Q: What is the target, and where does the binder sit?

A: It is a carboxypeptidase regulatory-like domain-containing protein from Chromatiales, possibly just one domain. The site is mostly loops, with some helix and strand, and mixes hydrophobic and acidic side chains. All structures here are computed, and every binding outcome is a prediction drawn from them.

Q: The target sequence is MCIKNMMTTLLVASATLWGTMSAASETAPPWTQPNWERITDEERQPATEQEIEQVMLPTLNQNGVRYLTGGFGVAERAWLAKHGAAYPLRIEFSRGLRGEFVSDVKLTLRDAQGRVVFEATSEGPLMYIDLPLGRYSGEAVYAGQSRHFSVSVPRSGQARTYINFP

The starting minibinder, our first working design, is MIISILIELEGGRVLVAKINEDTGRAKLIGLDVKEGKLLFVEEATAASARRVAKFYRSLGDIKVKEYETDEDLKKALSKLAEEFSQ

Predicted complex (target, then binder):
């Protein structure tokens, strides 16, 4: 019941925050217009607190390691920035010269002894991973392309790593 | 492959999740088919959009239907709009 009302409120609030996309002609429904669902740069305004609260991204767990993943949408990225703030490792995945966000990246992290401590596939361009202080080596695989990297998880704060594929 | 999930809310309001299975991208689209208005378009992760649809389906009194073509989605939206215009 409360969740149903919250989702209904999201629809109304999102309309007001994004502004109406403009009333199309009263005789032509929006879904009949070309590119009616296109997102423009103007429509990528910052998400409201209400939009952020209604994001449905789970806290995930892989073999005892908590993590978050997602971030194709503005509200999702804001949600992740807020809920992932206390996570010590943030990884962003992109491709090409313009840094297009990608998903379905298989990430493997190994500790200083070479043991696999984390292995998961991203569900968006971002991952936030709750790992202990230490140095890790990583492999990220996207569309058959592999990238290797190193990251040091700090005692406090958040390490931020960016992985770009061609 | 792009699929569309149509969620019929109250008073002519609908939520459409358009999901690109190949890229992991999705859009959540709010419409008022009674007033003929686009309420919002929001980019999302495909997994998140599916969780939204699963939530509404679990409520039991919300019609949730899946369409494999844009043509079928548009037909369904137009049919709903006609129902409210009478």
């Amino acid at each position: 019941m409360c969740i149903k009302n919250m989702m209904t409120t999201l629809l109304v609030a999102s309309a007001t925050l994004w502004g109406t996309m403009s009333a199309a002609s009263e005789t032509a429904p929006p879904w009949t217009q070309p590119n009616w669902e296109r997102i423009t740069d103007e429509e990528r305004q910052p998400a409201t607190e209400q939009e952020i609260e209604q994001v449905m991204l789970p806290t995930l767990n892989q073999n005892g390691v908590r993590y978050l993943t997602g971030g194709f949408g503005v509200a999702e990225r804001a949600w992740l920035a807020k809920h992932g703030a206390a996570y010590p490792l943030r990884i962003e995945f992109s491709r090409g010269l313009r840094g297009e966000f990608v998903s379905d990246v298989k990430l493997t992290l190994r500790d200083a002894q070479g043991r696999v401590v984390f292995e998961a596939t991203s569900e968006g361009p971002l991952m936030y991973i709750d790992l202990p202080l230490g140095r890790y080596s990583g492999e990220a695989v996207y569309a058959g392309q592999s990238r290797h990297f190193s990251v040091s998880v700090p005692r406090s704060g958040q390490a931020r790593t960016y992985i770009n594929f061609p | 492959m792009i699929i569309s999930i149509l969620i019929e809310l109250e008073g002519g309001r609908v939520l459409v999740a358009k999901i690109n299975e190949d890229t992991g991208r999705a859009k959540l689209i709010g419409l008022d088919v009674k007033e003929g208005k686009l309420l919002f378009v929001e980019e999302a992760t495909a997994a998140s959009a599916r969780r939204v649809a699963k939530f509404y389906r679990s409520l039991g009194d919300i019609k949730v239907k899946e369409y494999e073509t844009d043509e079928d989605l548009k037909k369904a939206l137009s049919k709903l709009a006609e129902e409210f215009s009478q």

How does changing binder Arg25 to Ile and Arg51 to Tyr compare with it?

A: Predicted binding falls far short. Arg25, in strand 3, pairs with the target's Glu100 and hydrogen-bonds to its Phe101 backbone; Arg51, in helix 1, pairs with target Glu123. Losing both positive charges may be costly, but the candidate has no reliable pose to confirm that.

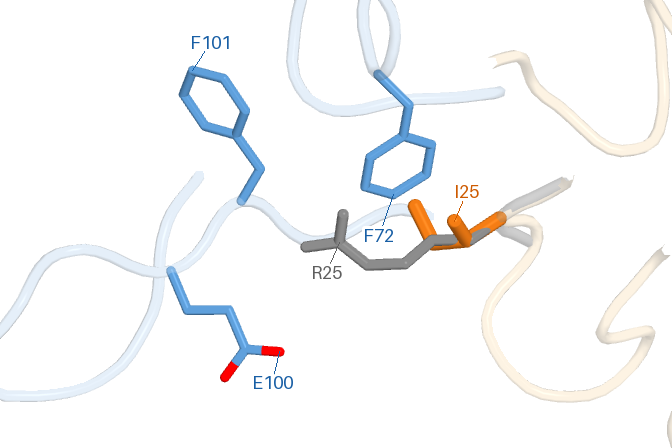
Arg25 to Ile, overlaid on the earlier pose near target Phe72, Glu100 and Phe101, with the old side chain gray, the new one orange and target residues blue. Dashes in these pictures mark polar contacts in a single prediction; the text counts only contacts that most of the models share.

Q: My colleague expects Gly36 to Lys with Ala44 to Met to weaken binding. Does it?

A: No, predicted binding is stronger, and this becomes the working design. Both sit in strand 4. Gly36 only grazes the target's Pro30, whereas lysine's long chain rests on its Pro29. Met44, like alanine, makes little contact. Nearby, binder Ser48 gains a hydrogen bond to target Glu76, though Arg25 loses its salt bridge. Neither substitution can be credited alone.

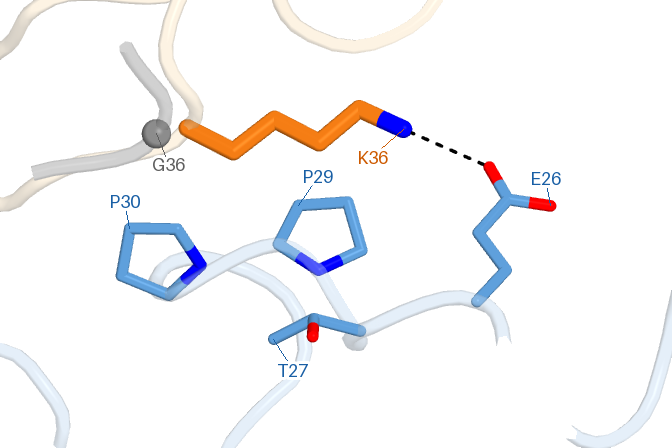
Gly36 to Lys, beside target Pro29 and Pro30.

Q: What do Val41 to His and Phe55 to Leu do?

A: They greatly weaken predicted binding. Val41, in strand 4, lies against the target's Glu37 and Ile39, and Phe55, in helix 1, against its Met56. Histidine is bulkier and more polar than valine, and leucine offers less surface than phenylalanine. Either could spoil the fit, but no dependable pose emerges.

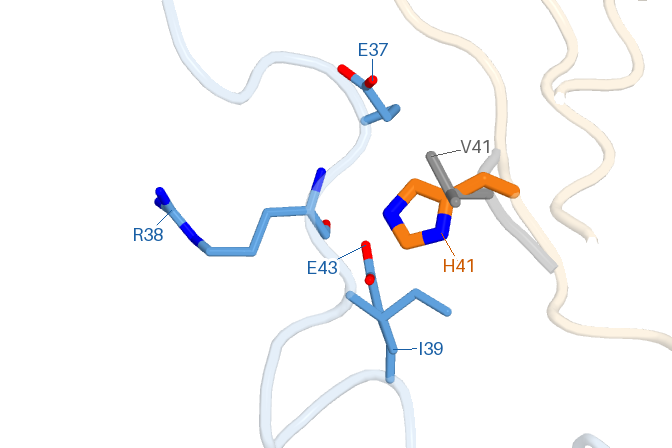
Val41 to His, overlaid on the earlier pose near target Glu37 and Ile39.

Q: How does Gly24 to Lys with Ala47 to Leu compare?

A: It is predicted to outperform the working design, and replaces it. In strand 3, Lys24 reaches where glycine cannot, touching the target's Ser103 and forming a salt bridge with its Asp104. In helix 1, Ala47 meets only target Glu123, while leucine also covers Leu57 and Pro58. Binder Arg51 trades its salt bridge for a hydrogen bond to the target's Met56 backbone. Both charge pairing and added hydrophobic burial plausibly help.

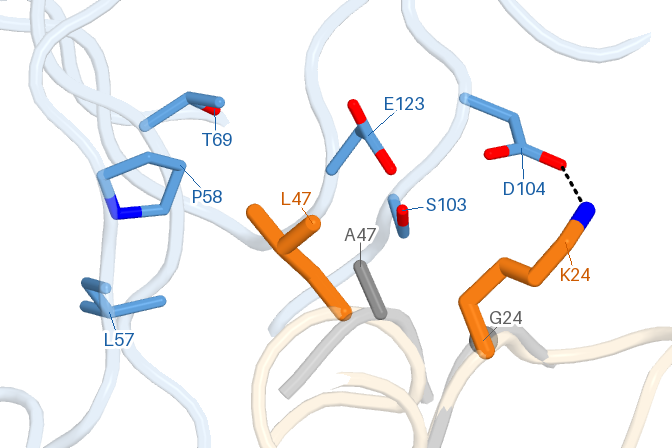
Ala47 to Leu and Gly24 to Lys, with target Leu57, Pro58, Ser103, Asp104 and Glu123.

Q: Is binding poorer, as my colleague thinks, with Lys18 to Ala, Leu38 to Gly and Phe55 to Glu?

A: Yes, far poorer in the prediction, with no trustworthy pose. Lys18, in strand 2, pairs with the target's Glu37; Leu38, in strand 4, rests on its Pro30; and Phe55 covers its Met56. The candidate removes two useful side chains and puts a charge at a hydrophobic contact, so several causes are possible.

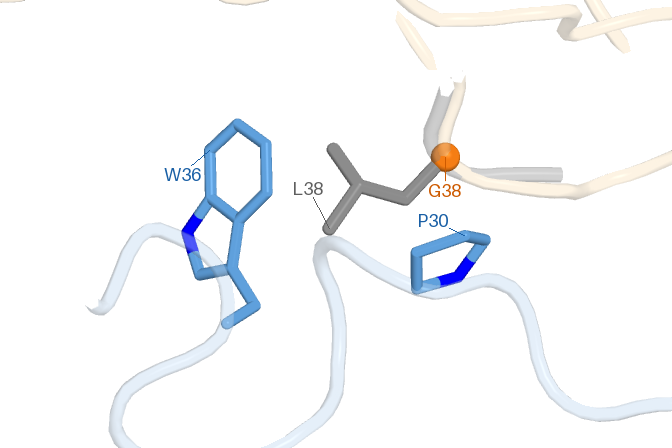
Leu38 to Gly, overlaid on the earlier pose near target Pro30 and Trp36.

Q: What happens with Lys36 to Tyr, Met44 to Ala and Leu47 to Ala?

A: Predicted binding weakens. Tyr36 extends lysine's contact with target Pro29 to Thr27 and Ala28, and position 44 stays marginal. Ala47, however, gives up the target's Leu57 and Pro58, and the hydrogen bonds from binder Ser48 and Arg51 disappear. Those losses seem to outweigh the gains.

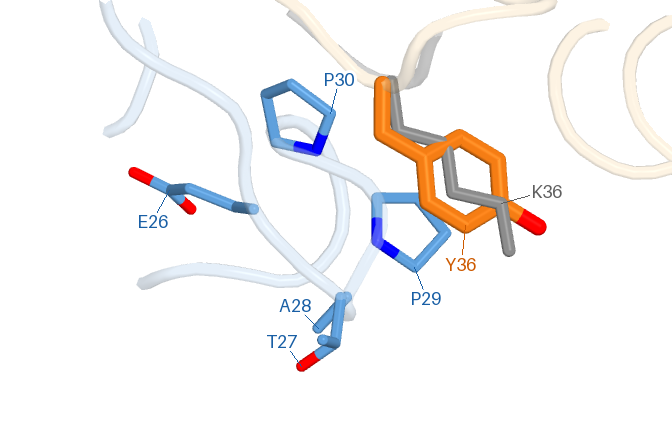
Lys36 to Tyr near target Thr27, Ala28 and Pro29, with the old binder overlaid on the new pose.

Q: How do Met44 to Ala and Leu47 to Ala compare on their own?

A: Predicted binding falls far below the working design's. The pose shifts, and Ala47 again leaves target Leu57 and Pro58. Since position 44 hardly engages either way, losing leucine is the likelier cause. The previous candidate differs only by Tyr36, which apparently softens the damage.

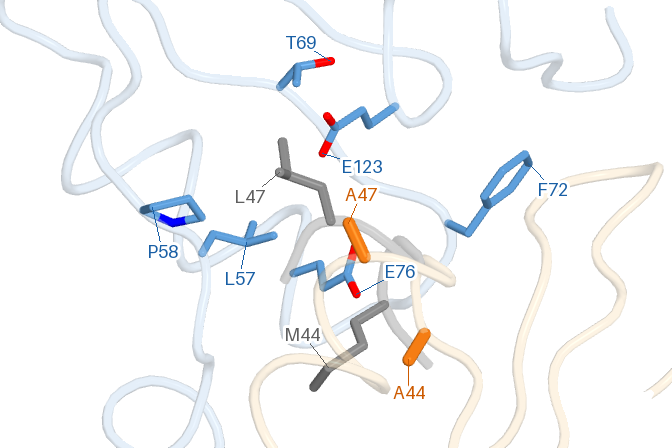
Leu47 to Ala and Met44 to Ala, with target Leu57, Pro58, Phe72, Glu76 and Glu123.

Q: My colleague suspects Ile29 to Tyr with Glu42 to Asn binds more poorly. Is that so?

A: Yes, predicted binding is much weaker. Ile29, in strand 3, fits against the target's Trp36 and Glu37, while Glu42, in strand 4, merely brushes its Ala75. A large ring might crowd the isoleucine's space, though without a credible pose that remains a guess.

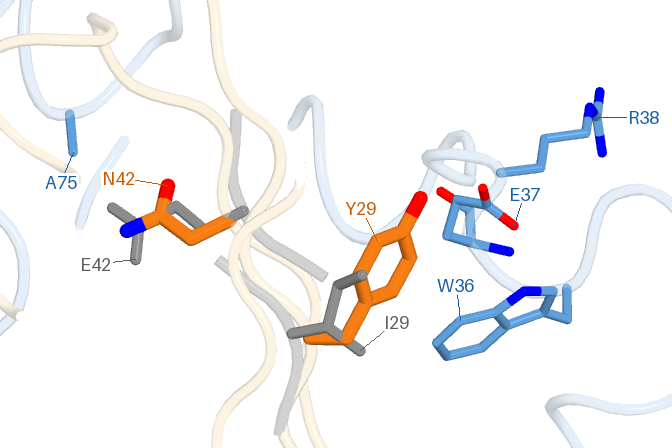
Glu42 to Asn and Ile29 to Tyr, overlaid on the earlier pose near target Trp36, Glu37 and Ala75.

Q: What do Arg51 to Met and Ser78 to Asn do?

A: They weaken predicted binding. Met51 keeps arginine's packing on target Met56 and Pro58, but its side chain cannot donate the backbone hydrogen bond. In helix 2, Asn78 preserves serine's bond to target Trp31. Binder Ser48 also loses its bond to target Glu76, so the polar losses may outweigh a few new contacts elsewhere.

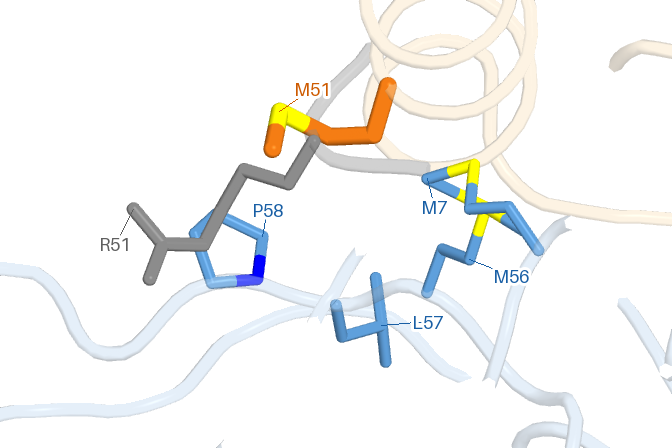
Arg51 to Met, beside target Met56 and Pro58.

Q: How does the candidate with Leu39 to His, Glu42 to Gln and Tyr67 to Phe compare?

A: It comes out ahead in predicted binding and becomes the working design. In strand 4, Leu39 has no lasting contact, whereas histidine both lies against the target's Trp18 and hydrogen-bonds to its backbone. Binder Arg13 and Phe40 also gain contacts with target Trp18 and Leu17, respectively. Gln42 stays peripheral and position 67, in strand 5, stays off the interface. His39 looks the likeliest contributor, though it is not isolated.

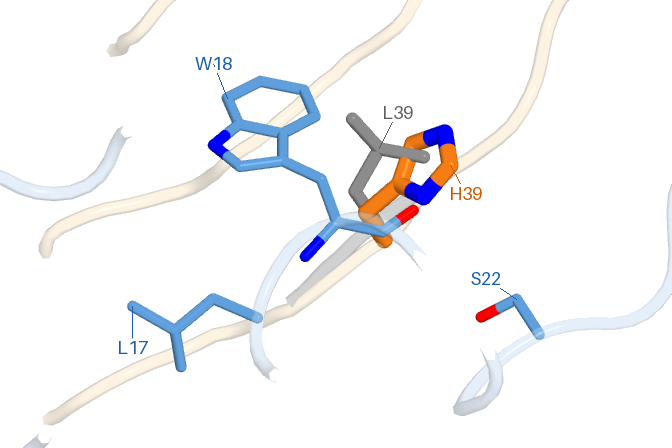
Leu39 to His near target Leu17, Trp18 and Ser22, with the old binder overlaid on the new pose.

Q: Would Leu9 to Phe, Arg51 to Lys and Tyr56 to Phe bind more poorly, as my colleague believes?

A: Yes, the predicted drop is large. Position 9, in strand 1, stays marginal. Lys51 keeps the charge and packing but misses the target's Met56 backbone, and position 56, in helix 1, moves from target Leu11 to Met7. His39 also loses its bond to target Trp18. Even conservative substitutions can apparently disturb distant contacts.

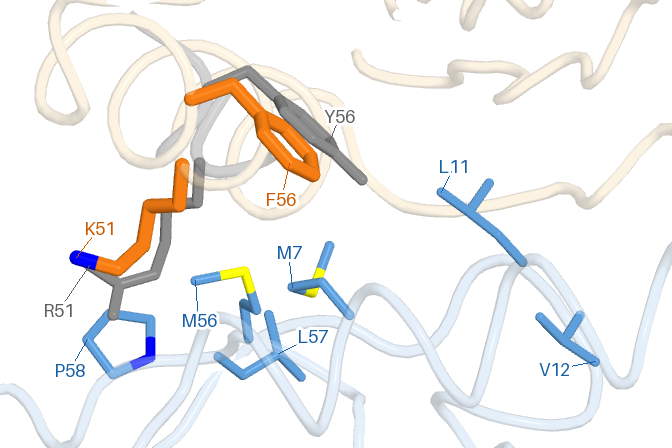
Arg51 to Lys and Tyr56 to Phe, with target Met7, Leu11, Met56 and Pro58.

Q: What is the effect of Val14 to Ile, Gln42 to Asn and Phe55 to Tyr?

A: Predicted binding weakens. Positions 14, in strand 2, and 42 only skim the target before and after. Phe55 by now nestles among the target's Met6, Met7, Leu11 and Met56, and tyrosine keeps only Met56. Its hydroxyl probably suits this hydrophobic cluster poorly.

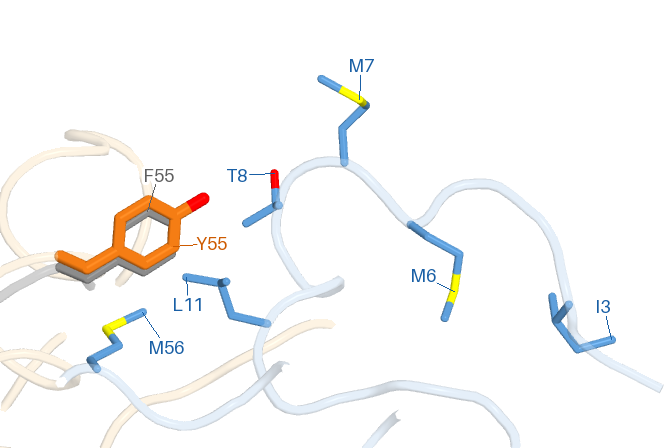
Phe55 to Tyr, with target Met6, Met7, Leu11 and Met56.

Q: How does Arg25 to Ile with Lys27 to Gly compare?

A: It is predicted to fall far short of the working design. Ile25 still touches the target's Phe72 but loses the bond to its Phe101 backbone. Lys27, also in strand 3, bonds to the target's Glu37 backbone and rests on its Ile39; glycine does neither, and may loosen the strand too.

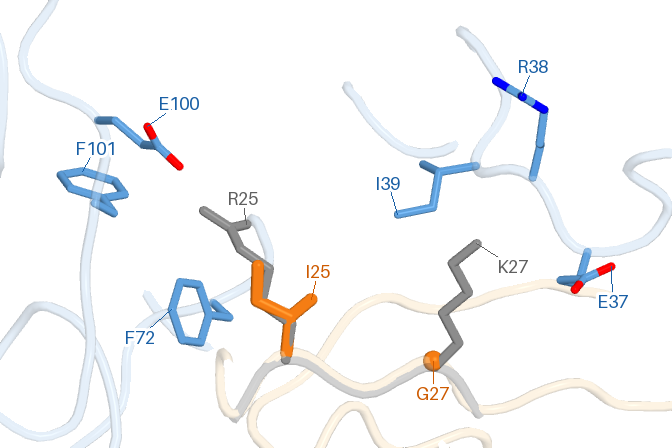
Arg25 to Ile and Lys27 to Gly, with target Glu37, Ile39, Phe72 and Phe101.

Q: My colleague expects poorer binding from Arg25 to Gly, Leu38 to Ile and Leu59 to Tyr. Is that the prediction?

A: Yes, by a wide margin, and no convincing pose forms. Glycine removes Arg25's side-chain contacts. Leu38 fits against target Pro30 and Trp36, where isoleucine's branching may sit badly, and Leu59, in helix 1, meets target Met7, where tyrosine adds bulk and polarity. Their separate effects are unclear.

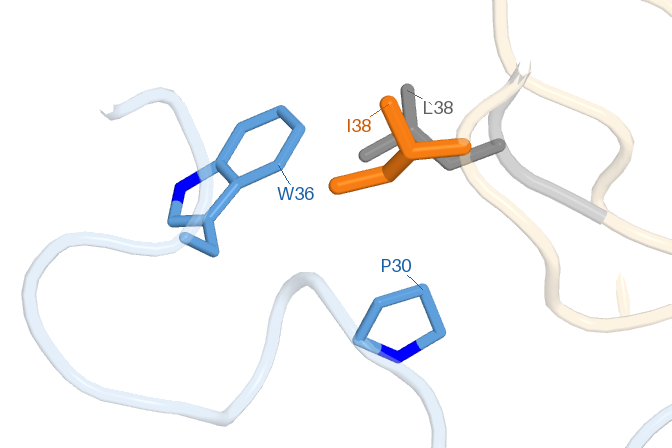
Leu38 to Ile, near target Pro30 and Trp36.

Q: What do Thr45 to Ile and Leu47 to Ser do?

A: They weaken predicted binding. In strand 4, Ile45 touches more of the target and keeps the backbone bond to its Glu76, but loses threonine's side-chain bond to that residue. Ser47 bonds to target Glu123 while abandoning Leu57 and Pro58. Swapping the polar and hydrophobic roles seems a poor trade.

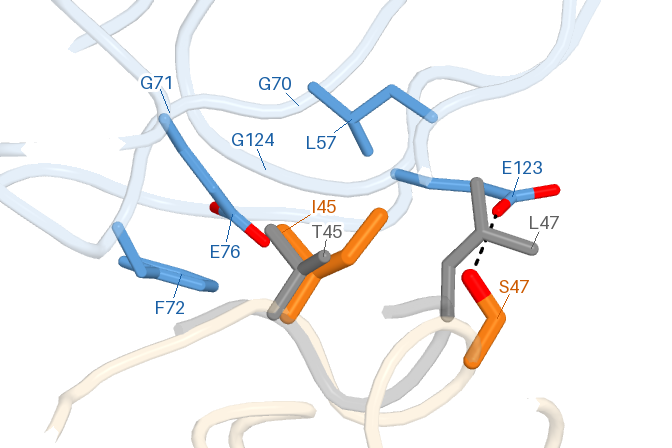
Thr45 to Ile and Leu47 to Ser, with target Leu57, Phe72, Glu76 and Glu123.

Q: Which design is best overall?

A: The one carrying Lys24, Lys36, His39, Gln42, Met44, Leu47 and Phe67. It is predicted to bind far better than the start, with a confidently modelled interface.

Its sequence is MIISILIELEGGRVLVAKINEDTKRAKLIGLDVKEKKLHFVQEMTALSARRVAKFYRSLGDIKVKEFETDEDLKKALSKLAEEFSQ

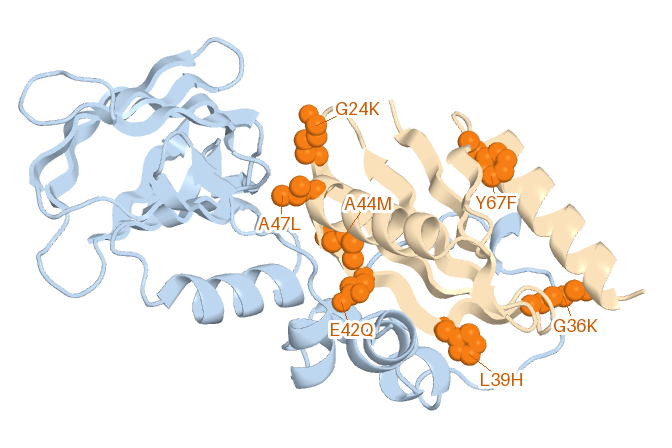
The final complex, with the target pale blue, the binder pale orange and side chains that differ from the start as orange spheres.

Q: What does this target want from a binder?

A: The predictions favor hydrophobic side chains of the right shape: Leu47 on the target's Leu57 and Pro58, Phe55 in its methionine-rich cluster, and Ile29 and Leu38 by its Trp36. They favor Lys18 and Lys24 opposite target Glu37 and Asp104, and a long side chain at 36 against target Pro29. They also favor hydrogen-bond donors: Arg25, Lys27, His39 and Arg51 to the target's backbone, and Thr45 and Ser48 to its Glu76.

They disfavor shrinking position 47, adding polarity at 55, and replacing either of those arginines, even with lysine at 51. Because these substitutions come in groups, each single-position preference remains an inference.